User: How does a nanobody hold on to a patch of beta sheet where greasy side chains lie among polar ones, with a loop carrying both charges at its edge? The target is the transcription factor Pcc1 from Thermoprotei.

Target sequence: MVYKVVIIVGGVSNDLLNTLYSALKPEEFIKAKGINVTINKSYDETKLIIVLEAPTISSIRAVLNSTLRLSKLVIDSIENI

Starting nanobody: QVQLVESGGGLVQAGGTLKLSCAASGSTSSILSMAWYRQAPGKQRELVASIIIGGSTKYADSVKGRFTISKDNAENTLYLRMNSLKPEDTAVYYCKAETYYDRRFYDYWGQGTQVTVSS

Expert: It has to cover the hydrophobic residues while leaving the polar ones with partners. The target's strands present V6, I8, I49 and V51 among K4, T38, N40 and E53, and the loop carries Y43, D44 and K47. All structures and binding effects here are computed, and none is measured. Numbering runs sequentially along each chain, with no antibody scheme.

User: Each candidate is compared with the template, the best design so far. What does the swap K58T do in the binder's CDR2?

Expert: Predicted binding is sharply reduced. K58 only grazes the target's T46, yet with threonine the model cannot place the binder reliably. So slight a contact does not explain the result. The starting design remains the template.

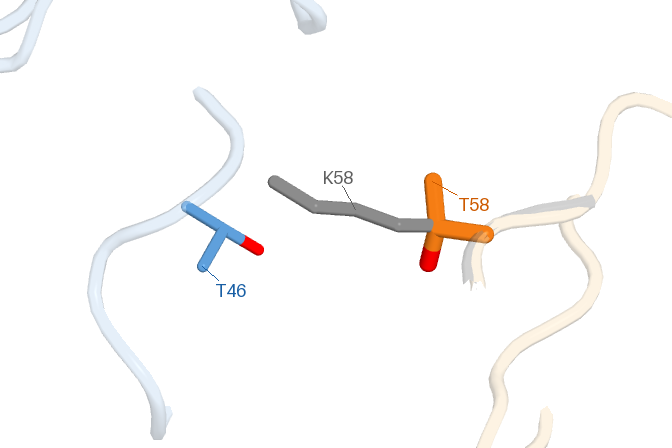
K58T near target T46, with the variant laid onto the earlier pose, the old side chain gray, the new one orange and the target blue. These views use one predicted model apiece and draw its polar contacts as dashes; the text goes by what most predictions agree on, which may be fewer bonds.

User: What about S33E/Y100H, in CDR1 and CDR3?

Expert: The pair is expected to help, and it becomes the template. S33 hardly reaches the target's K47, whereas E33 forms a salt bridge with it, despite lying near the like-charged D44. The binder's E98 loses its own bridge to K47. Y100 hydrogen-bonds to the target's T38 and E53; H100 bonds to T38 and K4 and still rests on V51. Both swaps offer plausible polar pairings, so neither can take the credit alone.

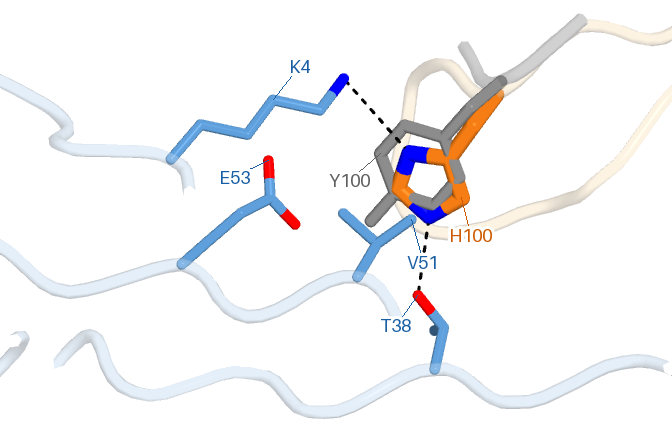
Y100H with target K4, T38, V51 and E53.

User: And H100V at that same CDR3 position?

Expert: This candidate is far less likely to bind, by the model, and has no dependable pose. Valine is hydrophobic like the target's V51, but its side chain cannot replace histidine's hydrogen bonds to K4 and T38, which may be the problem.

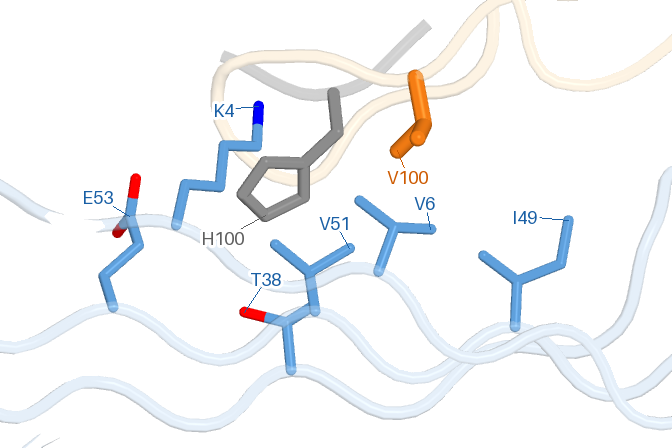
H100V with target K4, V6, T38, I49, V51 and E53.

User: Further along CDR3, how does R103Y fare?

Expert: It is expected to hurt badly. R103 lies against the target's N36, and with tyrosine no clear binding arrangement emerges. A rigid, neutral ring may be a poor substitute for a flexible, charged chain on this polar stretch.

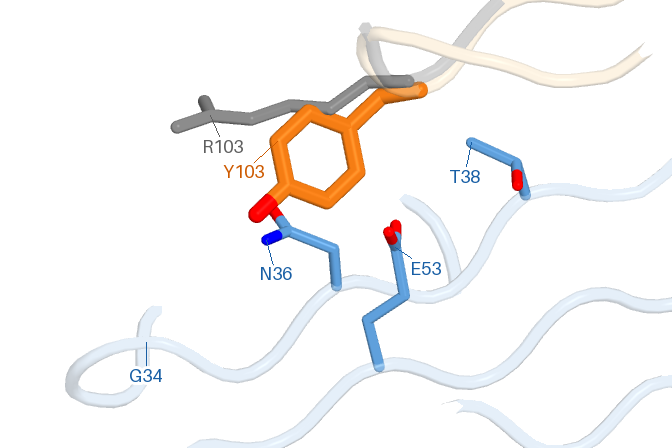
R103Y laid onto the earlier pose, with target G34, N36, T38 and E53.

User: What about a small polar residue there, R103T?

Expert: Predicted binding again falls steeply, and the placement is uncertain. With both a large and a small replacement faring poorly, arginine's reach or charge may matter, though its contact with the target's N36 does not reveal which. R103 stays.

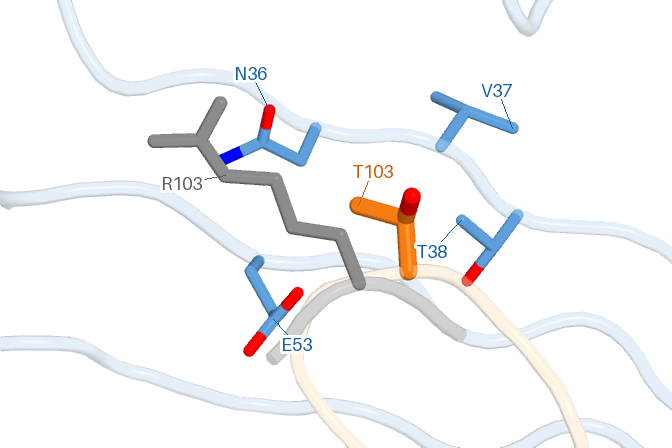
R103T laid onto the earlier pose, with target N36, V37, T38 and E53.

User: What happens with F105L, also in CDR3?

Expert: It is predicted to destabilize the complex. F105 spreads across the target's T38, I39, N40, I49 and V51, while leucine reaches only N40 and I49. Hydrophobicity alone seems insufficient, probably because a broad, flat ring covers more of the sheet. The template keeps F105.

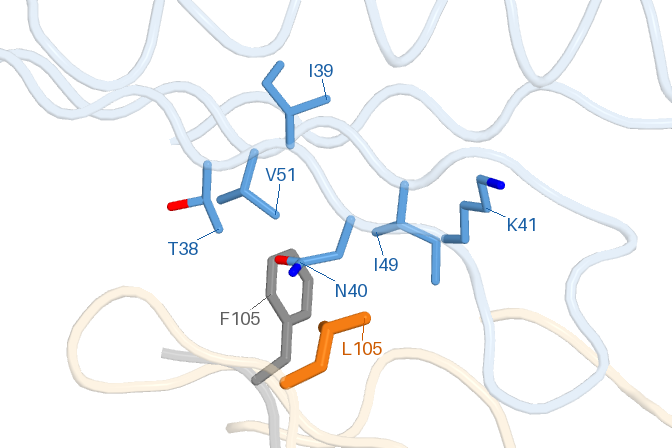
F105L with target T38, I39, N40, K41, I49 and V51.

User: And L32I/R103L, in CDR1 and CDR3?

Expert: Expect a much weaker binder, one the model cannot seat with confidence. In the template, L32 touches the target's V6 and R103 touches N36. Losing arginine could be enough, given the other swaps at that position, so the effect of L32I remains unknown.

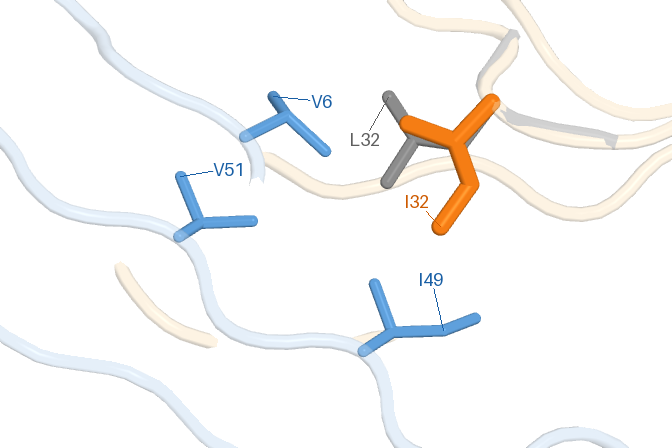
L32I laid onto the earlier pose, with target V6, I49 and V51.

User: How about S50G/E98W, in CDR2 and CDR3?

Expert: Together they are predicted to destabilize the complex severely, leaving no trustworthy pose. S50 only brushes the target's K47, and E98 sits loosely beside N40 through Y43 and I49. Tryptophan might crowd that space, or glycine might loosen the binder's strand, but the two effects cannot be separated. Neither swap is kept.

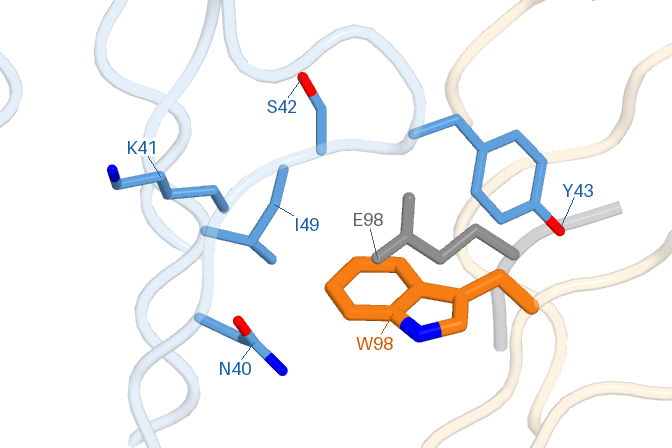
E98W with target N40, K41, S42, Y43 and I49.

User: What does K58T do in CDR2 now that the template carries S33E/Y100H?

Expert: Predicted binding is greatly improved, and this becomes the template. K58 rests on the target's T46, whereas the shorter T58 lies against D44. The binder's I53 also moves from V6 to I8, and E33 now sits against S42 and Y43. A compact side chain may let the binder settle differently against the loop. The same swap is strongly disfavored in the starting design, so its value depends on the surrounding sequence.

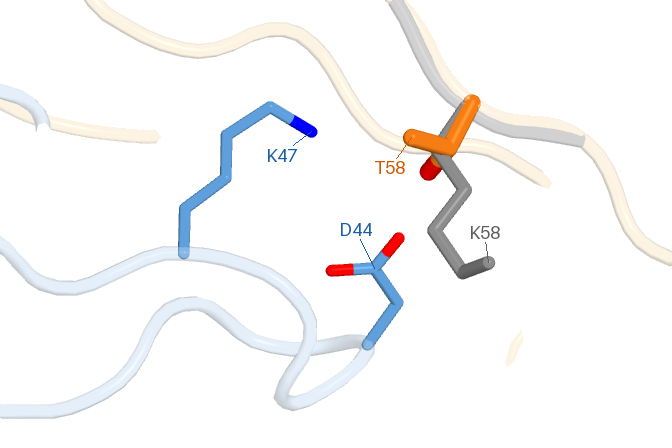
K58T with target D44 and K47, the old binder laid onto the new pose.

User: Staying in CDR2, what about I52Y?

Expert: The model makes binding much less likely. I52 fits against the target's I8, K47 and I49. Tyrosine keeps I8 and K47 but misses I49, and the binder's E33 loses its contacts with S42 and Y43, including a hydrogen bond to the Y43 backbone. The larger ring seems to disturb the neighboring fit, so I52 stays.

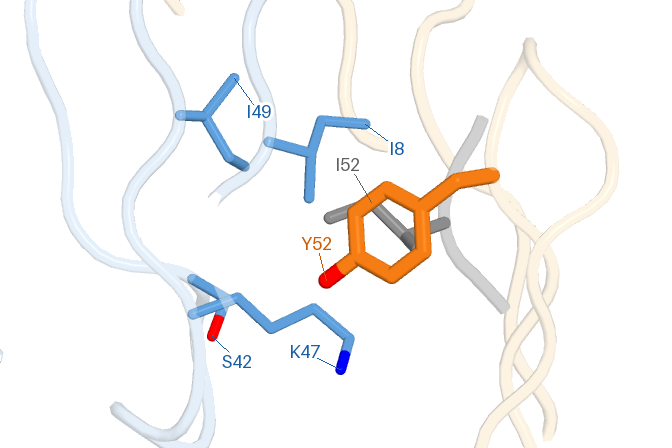
I52Y with target I8, S42, K47 and I49.

User: Back in CDR3, how does H100M do?

Expert: It is expected to be a far weaker binder, with no settled pose. Methionine is longer and more pliable than valine, but it too is a poor hydrogen-bonding partner for the target's K4 and T38. This position appears to want a ring with a polar group, as both histidine and the original tyrosine provide.

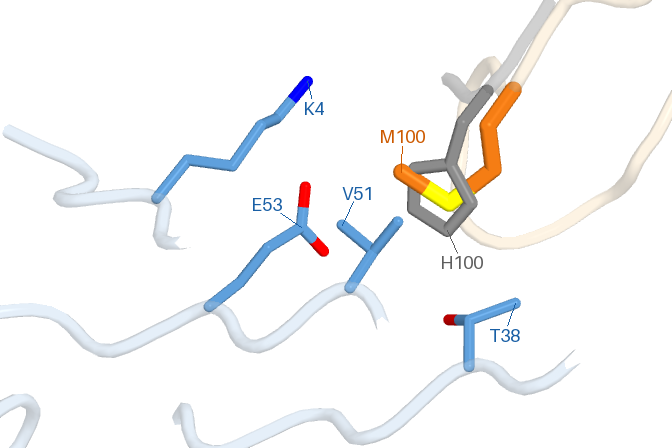
H100M with target K4, T38, V51 and E53.

User: What does the charge reversal E98R do in CDR3?

Expert: It is predicted to stabilize the complex and is carried into the template. E98 hydrogen-bonds to the target's N40. Arginine bonds to the backbone of K41 instead and adds packing on I49, while the contacts with Y43 persist. Its length probably lets it cover a hydrophobic spot and reach a backbone carbonyl at once. Elsewhere, the binder's T58 gains a hydrogen bond to D44, and H100 gains packing on T38 and E53 but loses its backbone bond to K4.

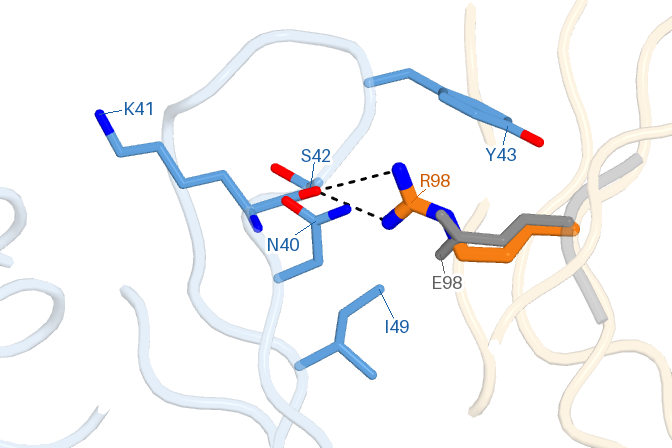
E98R with target N40, K41, S42, Y43 and I49.

User: What about a different ring in CDR3, F105H?

Expert: Predicted binding is reduced. Histidine makes hydrogen bonds to the target's T38 and N40 but gives up phenylalanine's packing on I39, I49 and V51. The binder's R98 also slips off I49. As with leucine, coverage of the sheet shrinks, and the new bonds apparently do not make up for it.

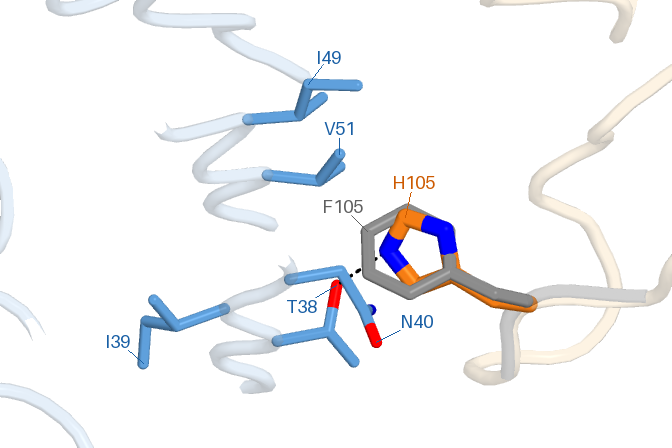
F105H with target T38, I39, N40, I49 and V51.

User: And I52T/T58R, both in CDR2?

Expert: This pair is expected to hurt. T52 keeps the target's K47 but loses I8 and I49. R58 still touches D44, but it lacks threonine's hydrogen bond and forms no salt bridge despite the opposite charges. Either loss could contribute, and the template stays as it is.

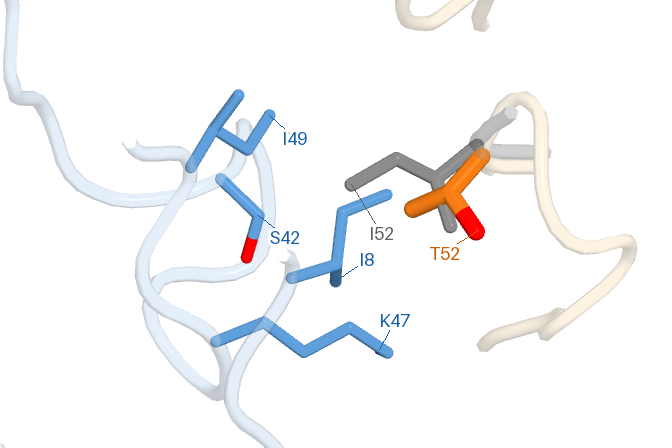
I52T with target I8, S42, K47 and I49.

User: How does reversing a charge in CDR1, E33R, turn out?

Expert: Binding becomes far less likely, by the model, and the pose is unresolved. E33 nestles against the target's S42 and Y43 and hydrogen-bonds to the Y43 backbone. Arginine's side chain cannot accept such a bond, and it would probably bring positive charge close to the target's K47.

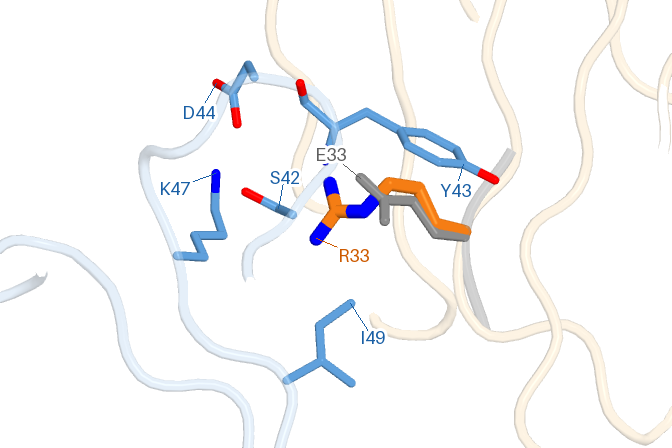
E33R laid onto the earlier pose, with target S42, Y43, D44, K47 and I49.

User: What about D107E, near the end of CDR3?

Expert: Predicted binding is essentially unchanged. Both acids hydrogen-bond to the target's Y43, so the extra methylene seems to be tolerated. The binder's H100 regains a backbone bond to K4, while R103 loses one to T38. The template keeps D107.

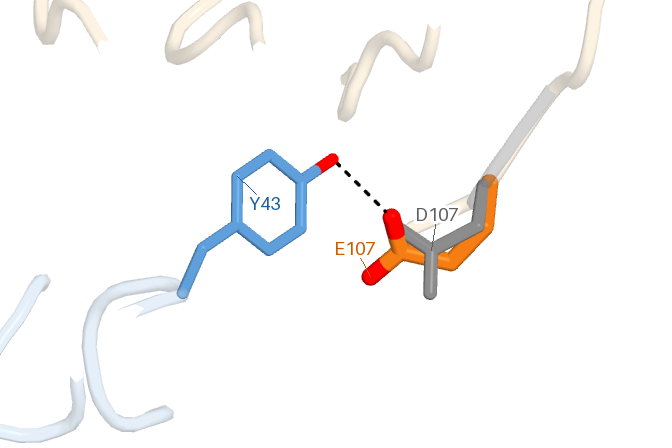
D107E with target Y43.

User: And E33N/K96M, in CDR1 and CDR3?

Expert: They are expected to hurt greatly, and no convincing pose appears. Both original residues lie against the target's Y43. Asparagine is shorter than glutamate and may miss the backbone bond, while methionine removes lysine's charge. Which matters more is unclear, and neither is adopted.

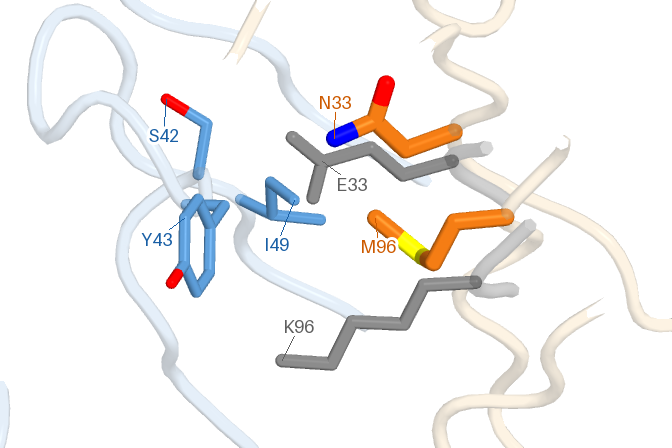
E33N/K96M with target S42, Y43 and I49.

User: What does I52N do in CDR2?

Expert: It gives a weaker predicted binder. Asparagine keeps the target's I8 but loses K47 and I49. The binder's I53 also leaves I8, R98 leaves I49, and T58 loses its bond to D44. Every replacement for I52 gives up I49, which suggests that isoleucine's shape and hydrophobicity both suit this spot.

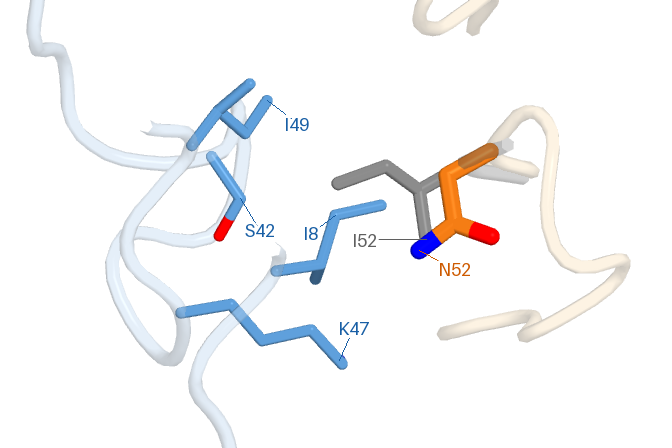
I52N with target I8, S42, K47 and I49.

User: Which design comes out best overall?

Expert: The one carrying S33E/K58T/E98R/Y100H. Its predicted binding is greatly improved over the start, and its interface is modelled with confidence.

Final nanobody: QVQLVESGGGLVQAGGTLKLSCAASGSTSSILEMAWYRQAPGKQRELVASIIIGGSTTYADSVKGRFTISKDNAENTLYLRMNSLKPEDTAVYYCKARTHYDRRFYDYWGQGTQVTVSS

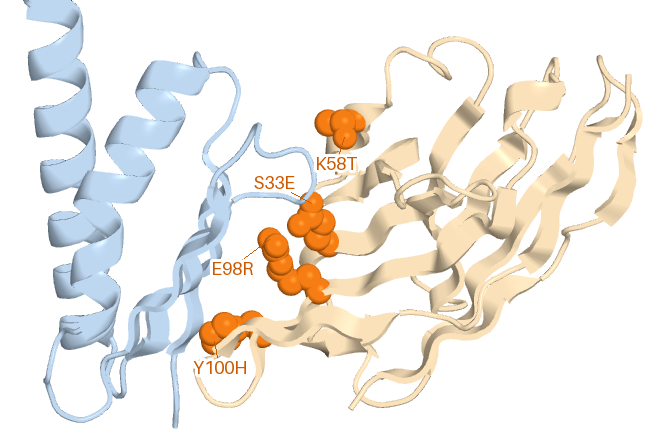
The final complex, with the target pale blue, the binder pale orange and the side chains that differ from the start as orange spheres.

User: So what does this target want from a binder?

Expert: On the sheet, the predictions favor hydrophobic cover of the right shape: a broad aromatic ring at binder position 105 over the target's I39, I49 and V51, and isoleucine at 52 against I8 and I49. Beside that patch, they favor a polar ring such as histidine at 100, bonding to K4 and T38, and arginine at 103, next to N36.

At the loop, the target's Y43 is the hub, contacted by the binder's E33, K96, R98 and D107, among others. The predictions favor glutamate at 33 for the Y43 backbone, arginine at 98 for the K41 backbone and I49, and either acid at 107. Threonine at 58 suits D44, with the gain seen only once S33E/Y100H is in place.

They argue against nonpolar chains at 100, arginine at 33, replacing R103, bulky or polar residues at 52, and trading the broad packing of F105 for a smaller side chain, even one that adds hydrogen bonds.